User: How can a small protein grip a surface where oily side chains lie between positively charged arginines? The target is a NERD domain-containing protein from Nitrososphaerota, possibly just one domain of it.

Target sequence: MAVIYGSSGSERHLLSKYPKEVRAMNYIPYVQQMYQEQLQKDAGLFAFLRRWDKSRRLKKFEENKNNPLYAGANGERVLQKLSELPDDWHILCNLRITLPFAARYSGYRNLRSAQMDFVTVSKKGVFLIEIKNWSERFTKNYEGFSPYEQTDRAGRVLWITLKPFLNDMRVTNVLLSIGNTISYNQKYMSVLVTSLEKINHFLENRQYRMTENDVWIAVHTLKQYVE

Starting minibinder: MSKIVSKKQAKKAIEIAMKSKNKETGEFKYDEEALEDLIDFIEQYEYSKLAVKYIKAFMKNPNDKTYKKLEEVLYVLEDQIDLL

Expert: It has to cover the nonpolar groups while leaving the charges with water or a partner. All structures and binding effects discussed here are predicted by computation, not measured.

The binder's fourth helix supplies most of the starting contacts. Its Tyr75 meets target Arg170, its Val73 and Val76 meet Met189, and its Gln80 and Leu83 reach Leu192. Binder Asp79 and Asp82 form salt bridges with target Arg206, near Phe202. From a loop, binder Tyr47 rests against target Tyr184 and Met189.

User: What does Tyr75→Ala + Asp79→Glu do?

Expert: This variant is computed to be strongly unfavorable. It removes the ring beside target Arg170 and lengthens the acid that paired with Arg206. No reliable binding arrangement emerges, so contacts cannot show which change is responsible. The starting design remains the current lead.

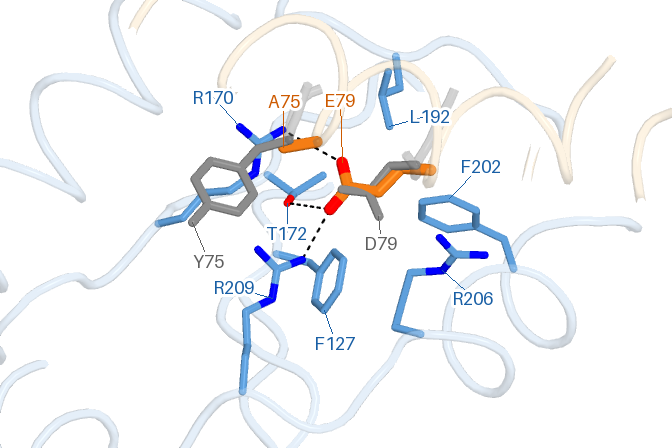
Tyr75→Ala + Asp79→Glu near target Arg170, Phe202 and Arg206, with old side chains gray, new ones orange and target residues blue. These views use one predicted model apiece and draw its polar contacts as dashes; the text follows the consensus of the predictions, so the two can differ.

User: What about Ser48→Asn + Lys49→Arg, where the loop enters the third helix?

Expert: The pair is computed to be neutral and is not kept. The old residues only grazed the target, whereas binder Asn48 hydrogen-bonds to target Tyr184 and binder Arg49 makes a backbone hydrogen bond with target Gln186. However, binder Glu46 and Tyr47 lose hydrogen bonds, so gains and losses may cancel.

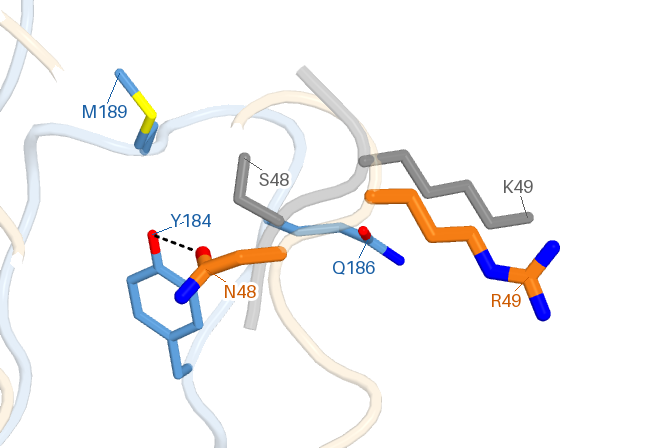
Ser48→Asn + Lys49→Arg beside target Tyr184, Gln186 and Met189.

User: And Asp79→Ala?

Expert: It is computed to be unfavorable. Alanine still touches target Phe202 but cannot form the salt bridge to Arg206, and binder Tyr47 loses its hydrogen bond to the backbone of target Met189. The acid seems useful in this particular sequence.

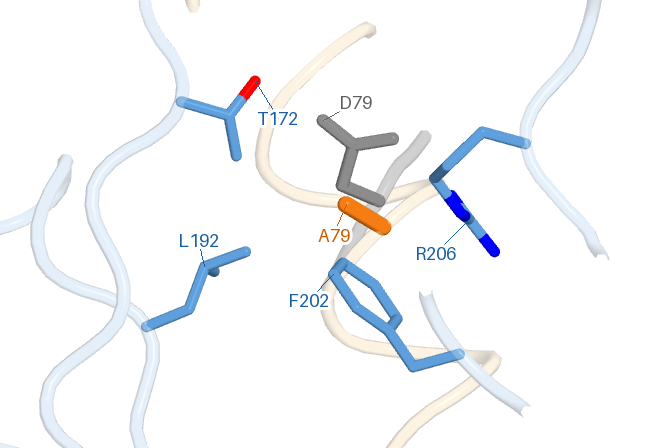
Asp79→Ala near target Leu192, Phe202 and Arg206.

User: How does Ser48→Tyr + Asp79→Trp fare?

Expert: Together they are computed to be strongly unfavorable. Large rings replace a small loop residue and an acid paired with target Arg206. Crowding is conceivable, but the binder's placement is too uncertain to tell.

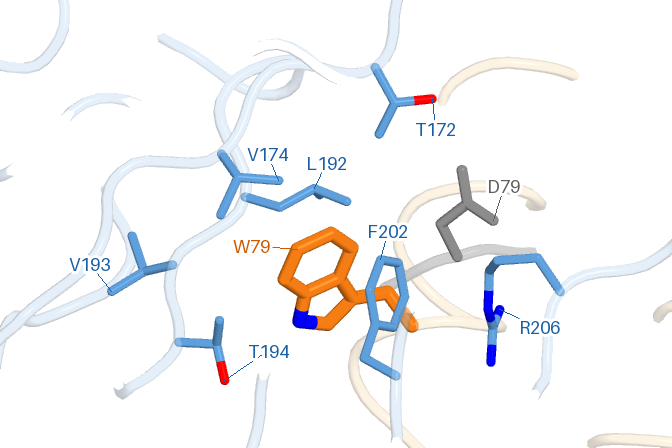
Asp79→Trp among target Thr172, Leu192, Phe202 and Arg206.

User: What happens with Asp79→Gln + Asp82→Tyr?

Expert: The result is computed to be unfavorable. Binder Gln79 hydrogen-bonds to target Thr172, and binder Tyr82 to target His201 and Asn205, but both original salt bridges to Arg206 disappear. Although binder Glu78 takes up that arginine, the new contacts apparently do not repay the loss.

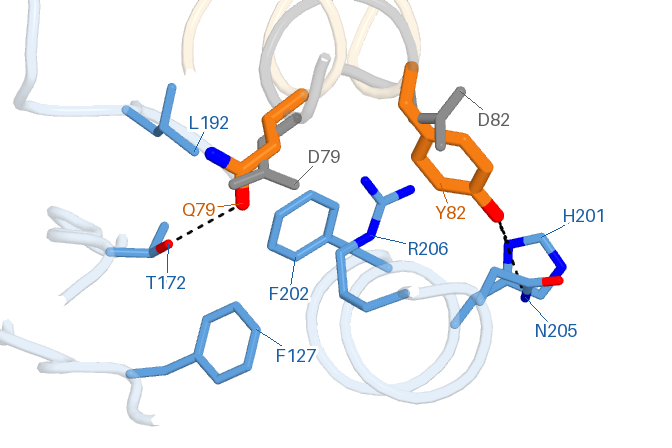
Asp79→Gln + Asp82→Tyr with target Thr172, His201, Asn205 and Arg206.

User: And Glu46→Met + Ser48→Phe, in the loop?

Expert: This too is computed to be unfavorable. Binder Phe48 lies against target Tyr184, Gln186 and Met189, but position 46 loses its backbone hydrogen bond to Gln186. Binder Tyr47 also gives up its Tyr184 contact and its hydrogen bond to Met189, suggesting that the new ring displaces its neighbor.

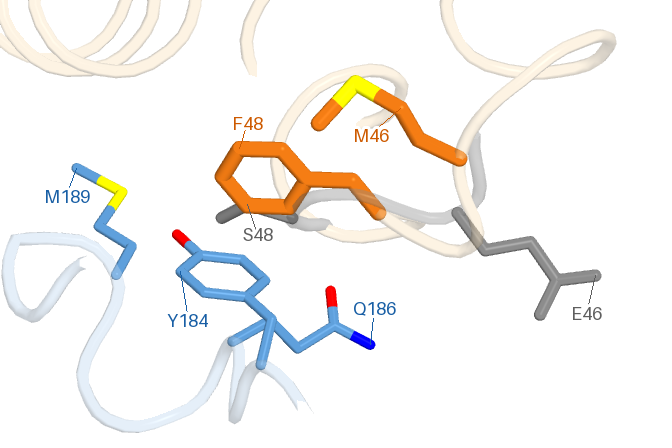
Glu46→Met + Ser48→Phe beside target Tyr184, Gln186 and Met189.

User: What about Tyr47→Met + Leu83→Trp?

Expert: That combination is computed to be strongly unfavorable. It removes the loop's tyrosine ring and enlarges a leucine that fitted against target Leu192, Thr194 and Phe202. Either could hurt, and there is no trustworthy model of the complex to separate them.

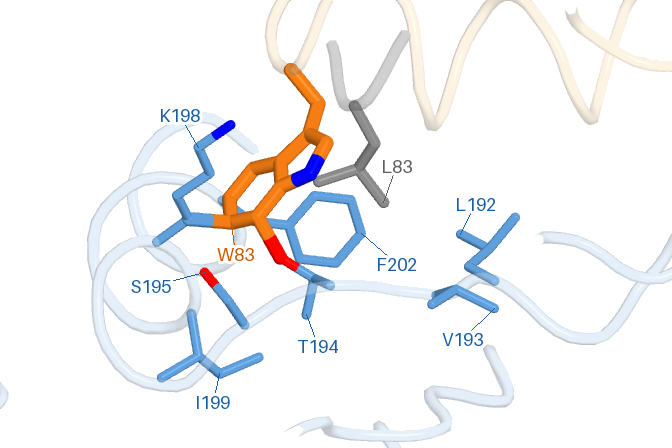
Leu83→Trp near target Leu192, Thr194 and Phe202.

User: What does Asp82→Tyr do alone?

Expert: Alone, it is computed to be unfavorable. The ring contacts target Phe202, Asn205 and Arg206, but the salt bridge is gone. Charge appears to be worth more here than added surface.

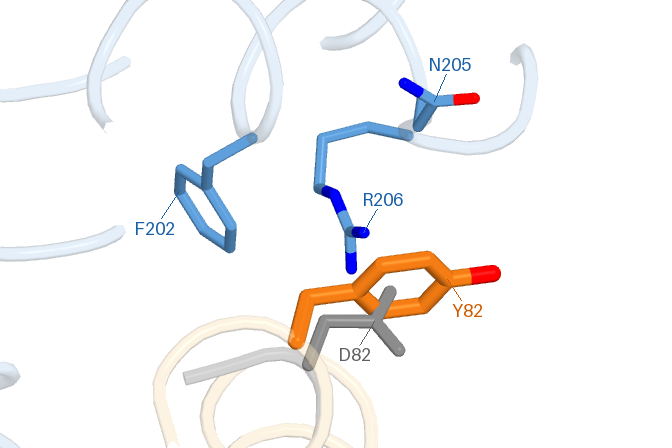
Asp82→Tyr with target Phe202, Asn205 and Arg206.

User: And Gln80→Trp?

Expert: This change is computed to be favorable, and the variant becomes the current lead. Glutamine rested against target Leu192, while tryptophan spans both Leu192 and Tyr184. Its broad ring probably covers this nonpolar patch better than an amide can. Binder Tyr47 also gains a backbone hydrogen bond to target Tyr184, though binder Val76 eases away from Met189.

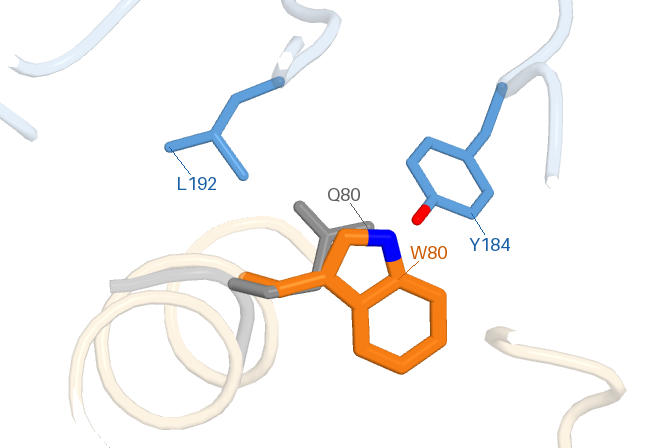
Gln80→Trp beside target Tyr184 and Leu192.

User: How does Tyr75→Phe + Val76→Asn compare with that?

Expert: The pair is computed to be favorable, and both join Trp80 in the current lead. Binder Phe75 keeps the contact with target Arg170. Binder Asn76 settles against target Ser190, which valine was only brushing, and binder Asp79 gains contact with target Leu192. A polar amide may suit the serine's surroundings, but neither change can be credited alone.

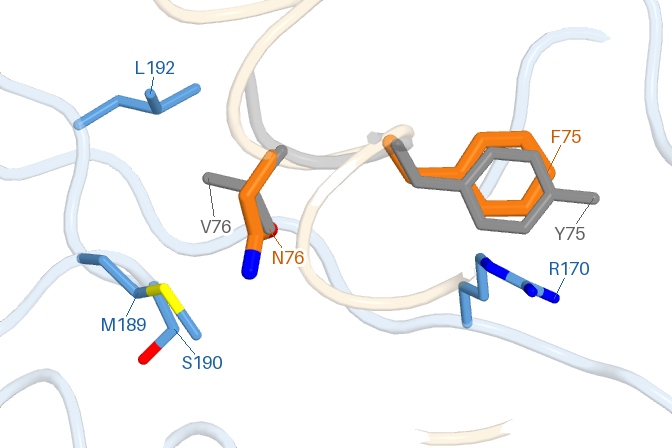
Tyr75→Phe + Val76→Asn near target Arg170, Met189 and Ser190.

User: What about Phe75→Tyr + Asp79→Ala?

Expert: This variant is computed to be neutral, so the current lead stands. Binder Tyr75 adds contact with target Arg209 and a hydrogen bond to Thr172. Binder Ala79 keeps target Phe202 but loses Leu192 and the Arg206 salt bridge. These effects may offset each other.

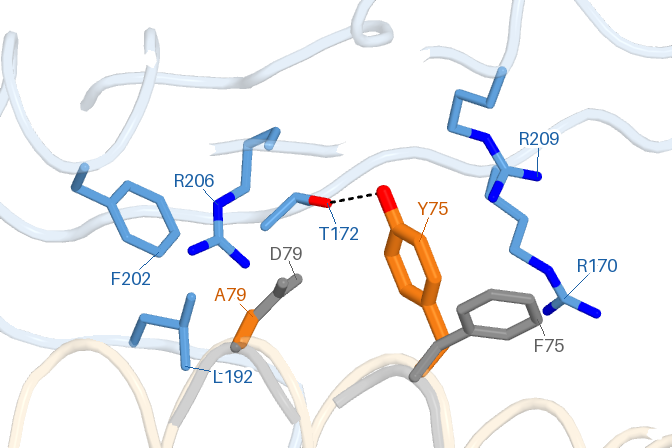
Phe75→Tyr + Asp79→Ala with target Arg170, Thr172, Phe202 and Arg209.

User: And Lys68→Glu + Asp79→Ala?

Expert: Together they are computed to be favorable, and both enter the current lead. Binder Lys68, on the fourth helix, had no lasting contact. Glutamate only skims target Arg170, though its charge may suit the arginine-rich surface. Ala79 again gives up its salt bridge, but binder Glu78 now pairs with target Arg206, and binder Phe75 extends to target Val171 and Arg209. That replacement bridge could explain why alanine is acceptable here despite its earlier cost.

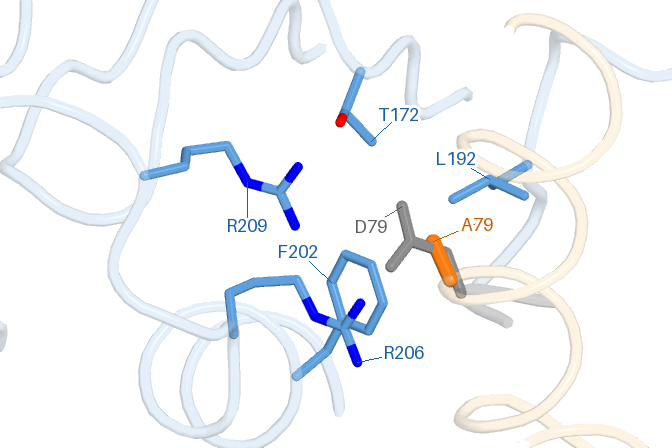
Asp79→Ala near target Phe202, Arg206 and Arg209.

User: What does Tyr47→Met + Phe75→Tyr do?

Expert: It is computed to be strongly unfavorable. Binder Met47 hardly reaches the target, losing tyrosine's packing and hydrogen bonds with target Tyr184 and Met189. Binder Tyr75 hydrogen-bonds to target Thr172 but leaves Val171. Since earlier designs tolerated Tyr75, the loop change is the likelier cause, though it is not isolated.

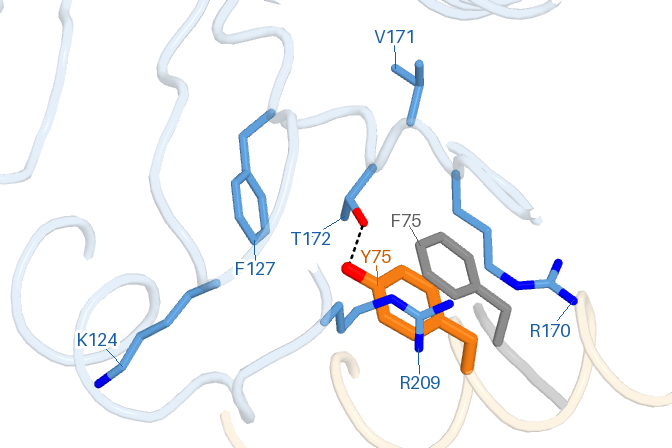
Phe75→Tyr among target Arg170, Val171, Thr172 and Arg209.

User: How about Tyr47→Phe + Phe75→Asn?

Expert: This pairing is computed to be unfavorable. Binder Phe47 preserves the ring contacts but lacks the hydroxyl that bonded to the backbone of target Met189. Binder Asn75 hydrogen-bonds to target Arg170 yet no longer covers Val171, Thr172 or Arg209, and binder Glu71 loses its salt bridge to Arg170. Either change could contribute.

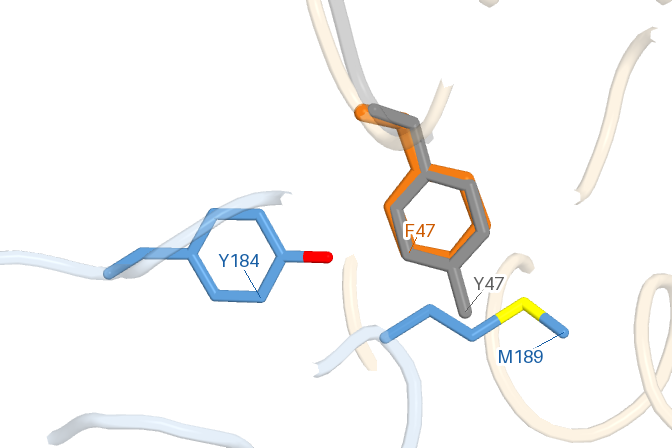
Tyr47→Phe beside target Tyr184 and Met189.

User: And Glu46→Met + Glu78→Lys?

Expert: The outcome is computed to be strongly unfavorable, with no dependable bound structure. Binder Glu46 was only marginally in contact, whereas Glu78 paired with target Arg206. Placing a positive lysine beside that arginine is a plausible but unconfirmed cause.

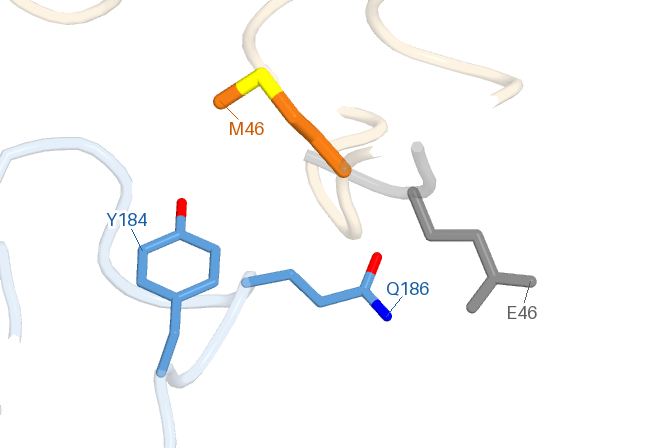
Glu46→Met near target Tyr184 and Gln186, with the variant overlaid on the earlier design's pose.

User: What happens with Phe75→Pro?

Expert: Proline is computed to be unfavorable. Of the ring's target partners it retains only Arg170, and binder Glu71, Glu72 and Asn76 lose contacts too. Proline lacks the backbone hydrogen that helices use for bonding, so local distortion may spread the damage.

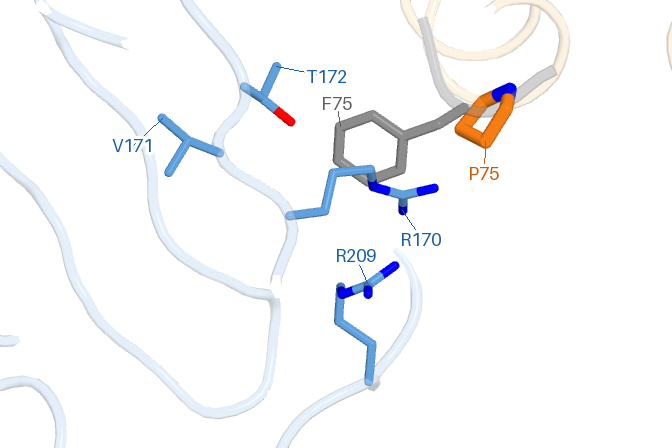
Phe75→Pro with target Arg170, Val171, Thr172 and Arg209.

User: And Phe75→Asn by itself?

Expert: It is also computed to be unfavorable. Asparagine touches target Arg170 but leaves Val171, Thr172 and Arg209, and binder Asp82 loses contact with target Phe202. The small amide probably cannot replace the ring's reach. This change could account for the earlier result with Phe47, leaving the value of Tyr47's hydroxyl unsettled.

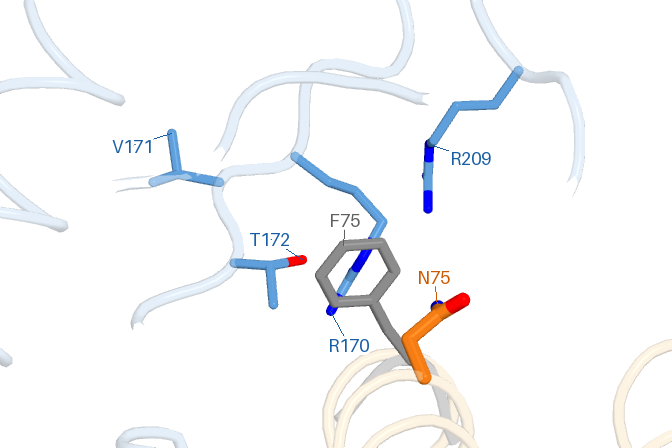
Phe75→Asn near target Arg170, Val171, Thr172 and Arg209.

User: Which design comes out best overall?

Expert: The one carrying Lys68→Glu + Tyr75→Phe + Val76→Asn + Asp79→Ala + Gln80→Trp. It is computed to be far more favorable than the start, and its interface is predicted with confidence.

Final sequence: MSKIVSKKQAKKAIEIAMKSKNKETGEFKYDEEALEDLIDFIEQYEYSKLAVKYIKAFMKNPNDKTYEKLEEVLFNLEAWIDLL

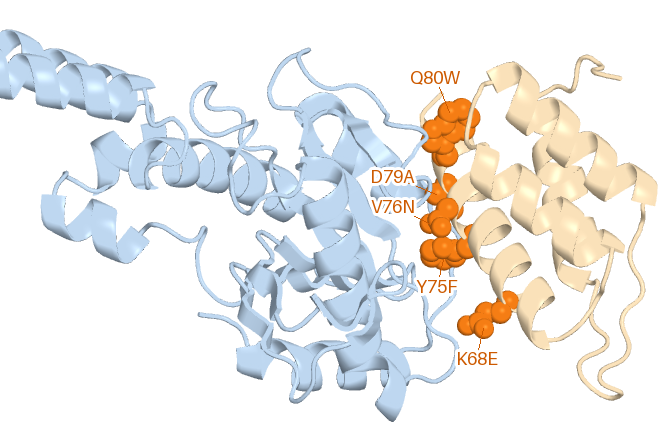
The whole final complex, with the target pale blue, the binder pale orange and side chains that differ from the start as orange spheres.

User: So what does this target want from a binder?

Expert: The predictions favor nonpolar contacts flanked by acids, presented by a helix and a loop. In the binder's loop, they favor Tyr47, which combines ring packing with hydrogen bonds at target Tyr184 and Met189. On the helix, they favor an aromatic ring at 75 beside target Arg170 and Arg209, and tryptophan at 80 across target Tyr184 and Leu192. Binder Leu83 covers target Leu192, Thr194 and Phe202.

Binder Glu71 answers the charge of target Arg170, while binder Glu78 and Asp82 answer Arg206. Alanine at 79 can serve against target Phe202, depending on the surrounding sequence. Binder Asn76 and Glu68 each arrived in a favorable pair, so their individual worth is uncertain.

The predictions argue against proline or asparagine at 75, and against trading the acid at 82 for tyrosine. From combined changes only, they also caution against methionine at 47, bulky rings at 48, tryptophan at 79 or 83, and lysine at 78. New contacts look most useful when they leave the aromatic anchors in place and keep acids paired with target Arg170 and Arg206.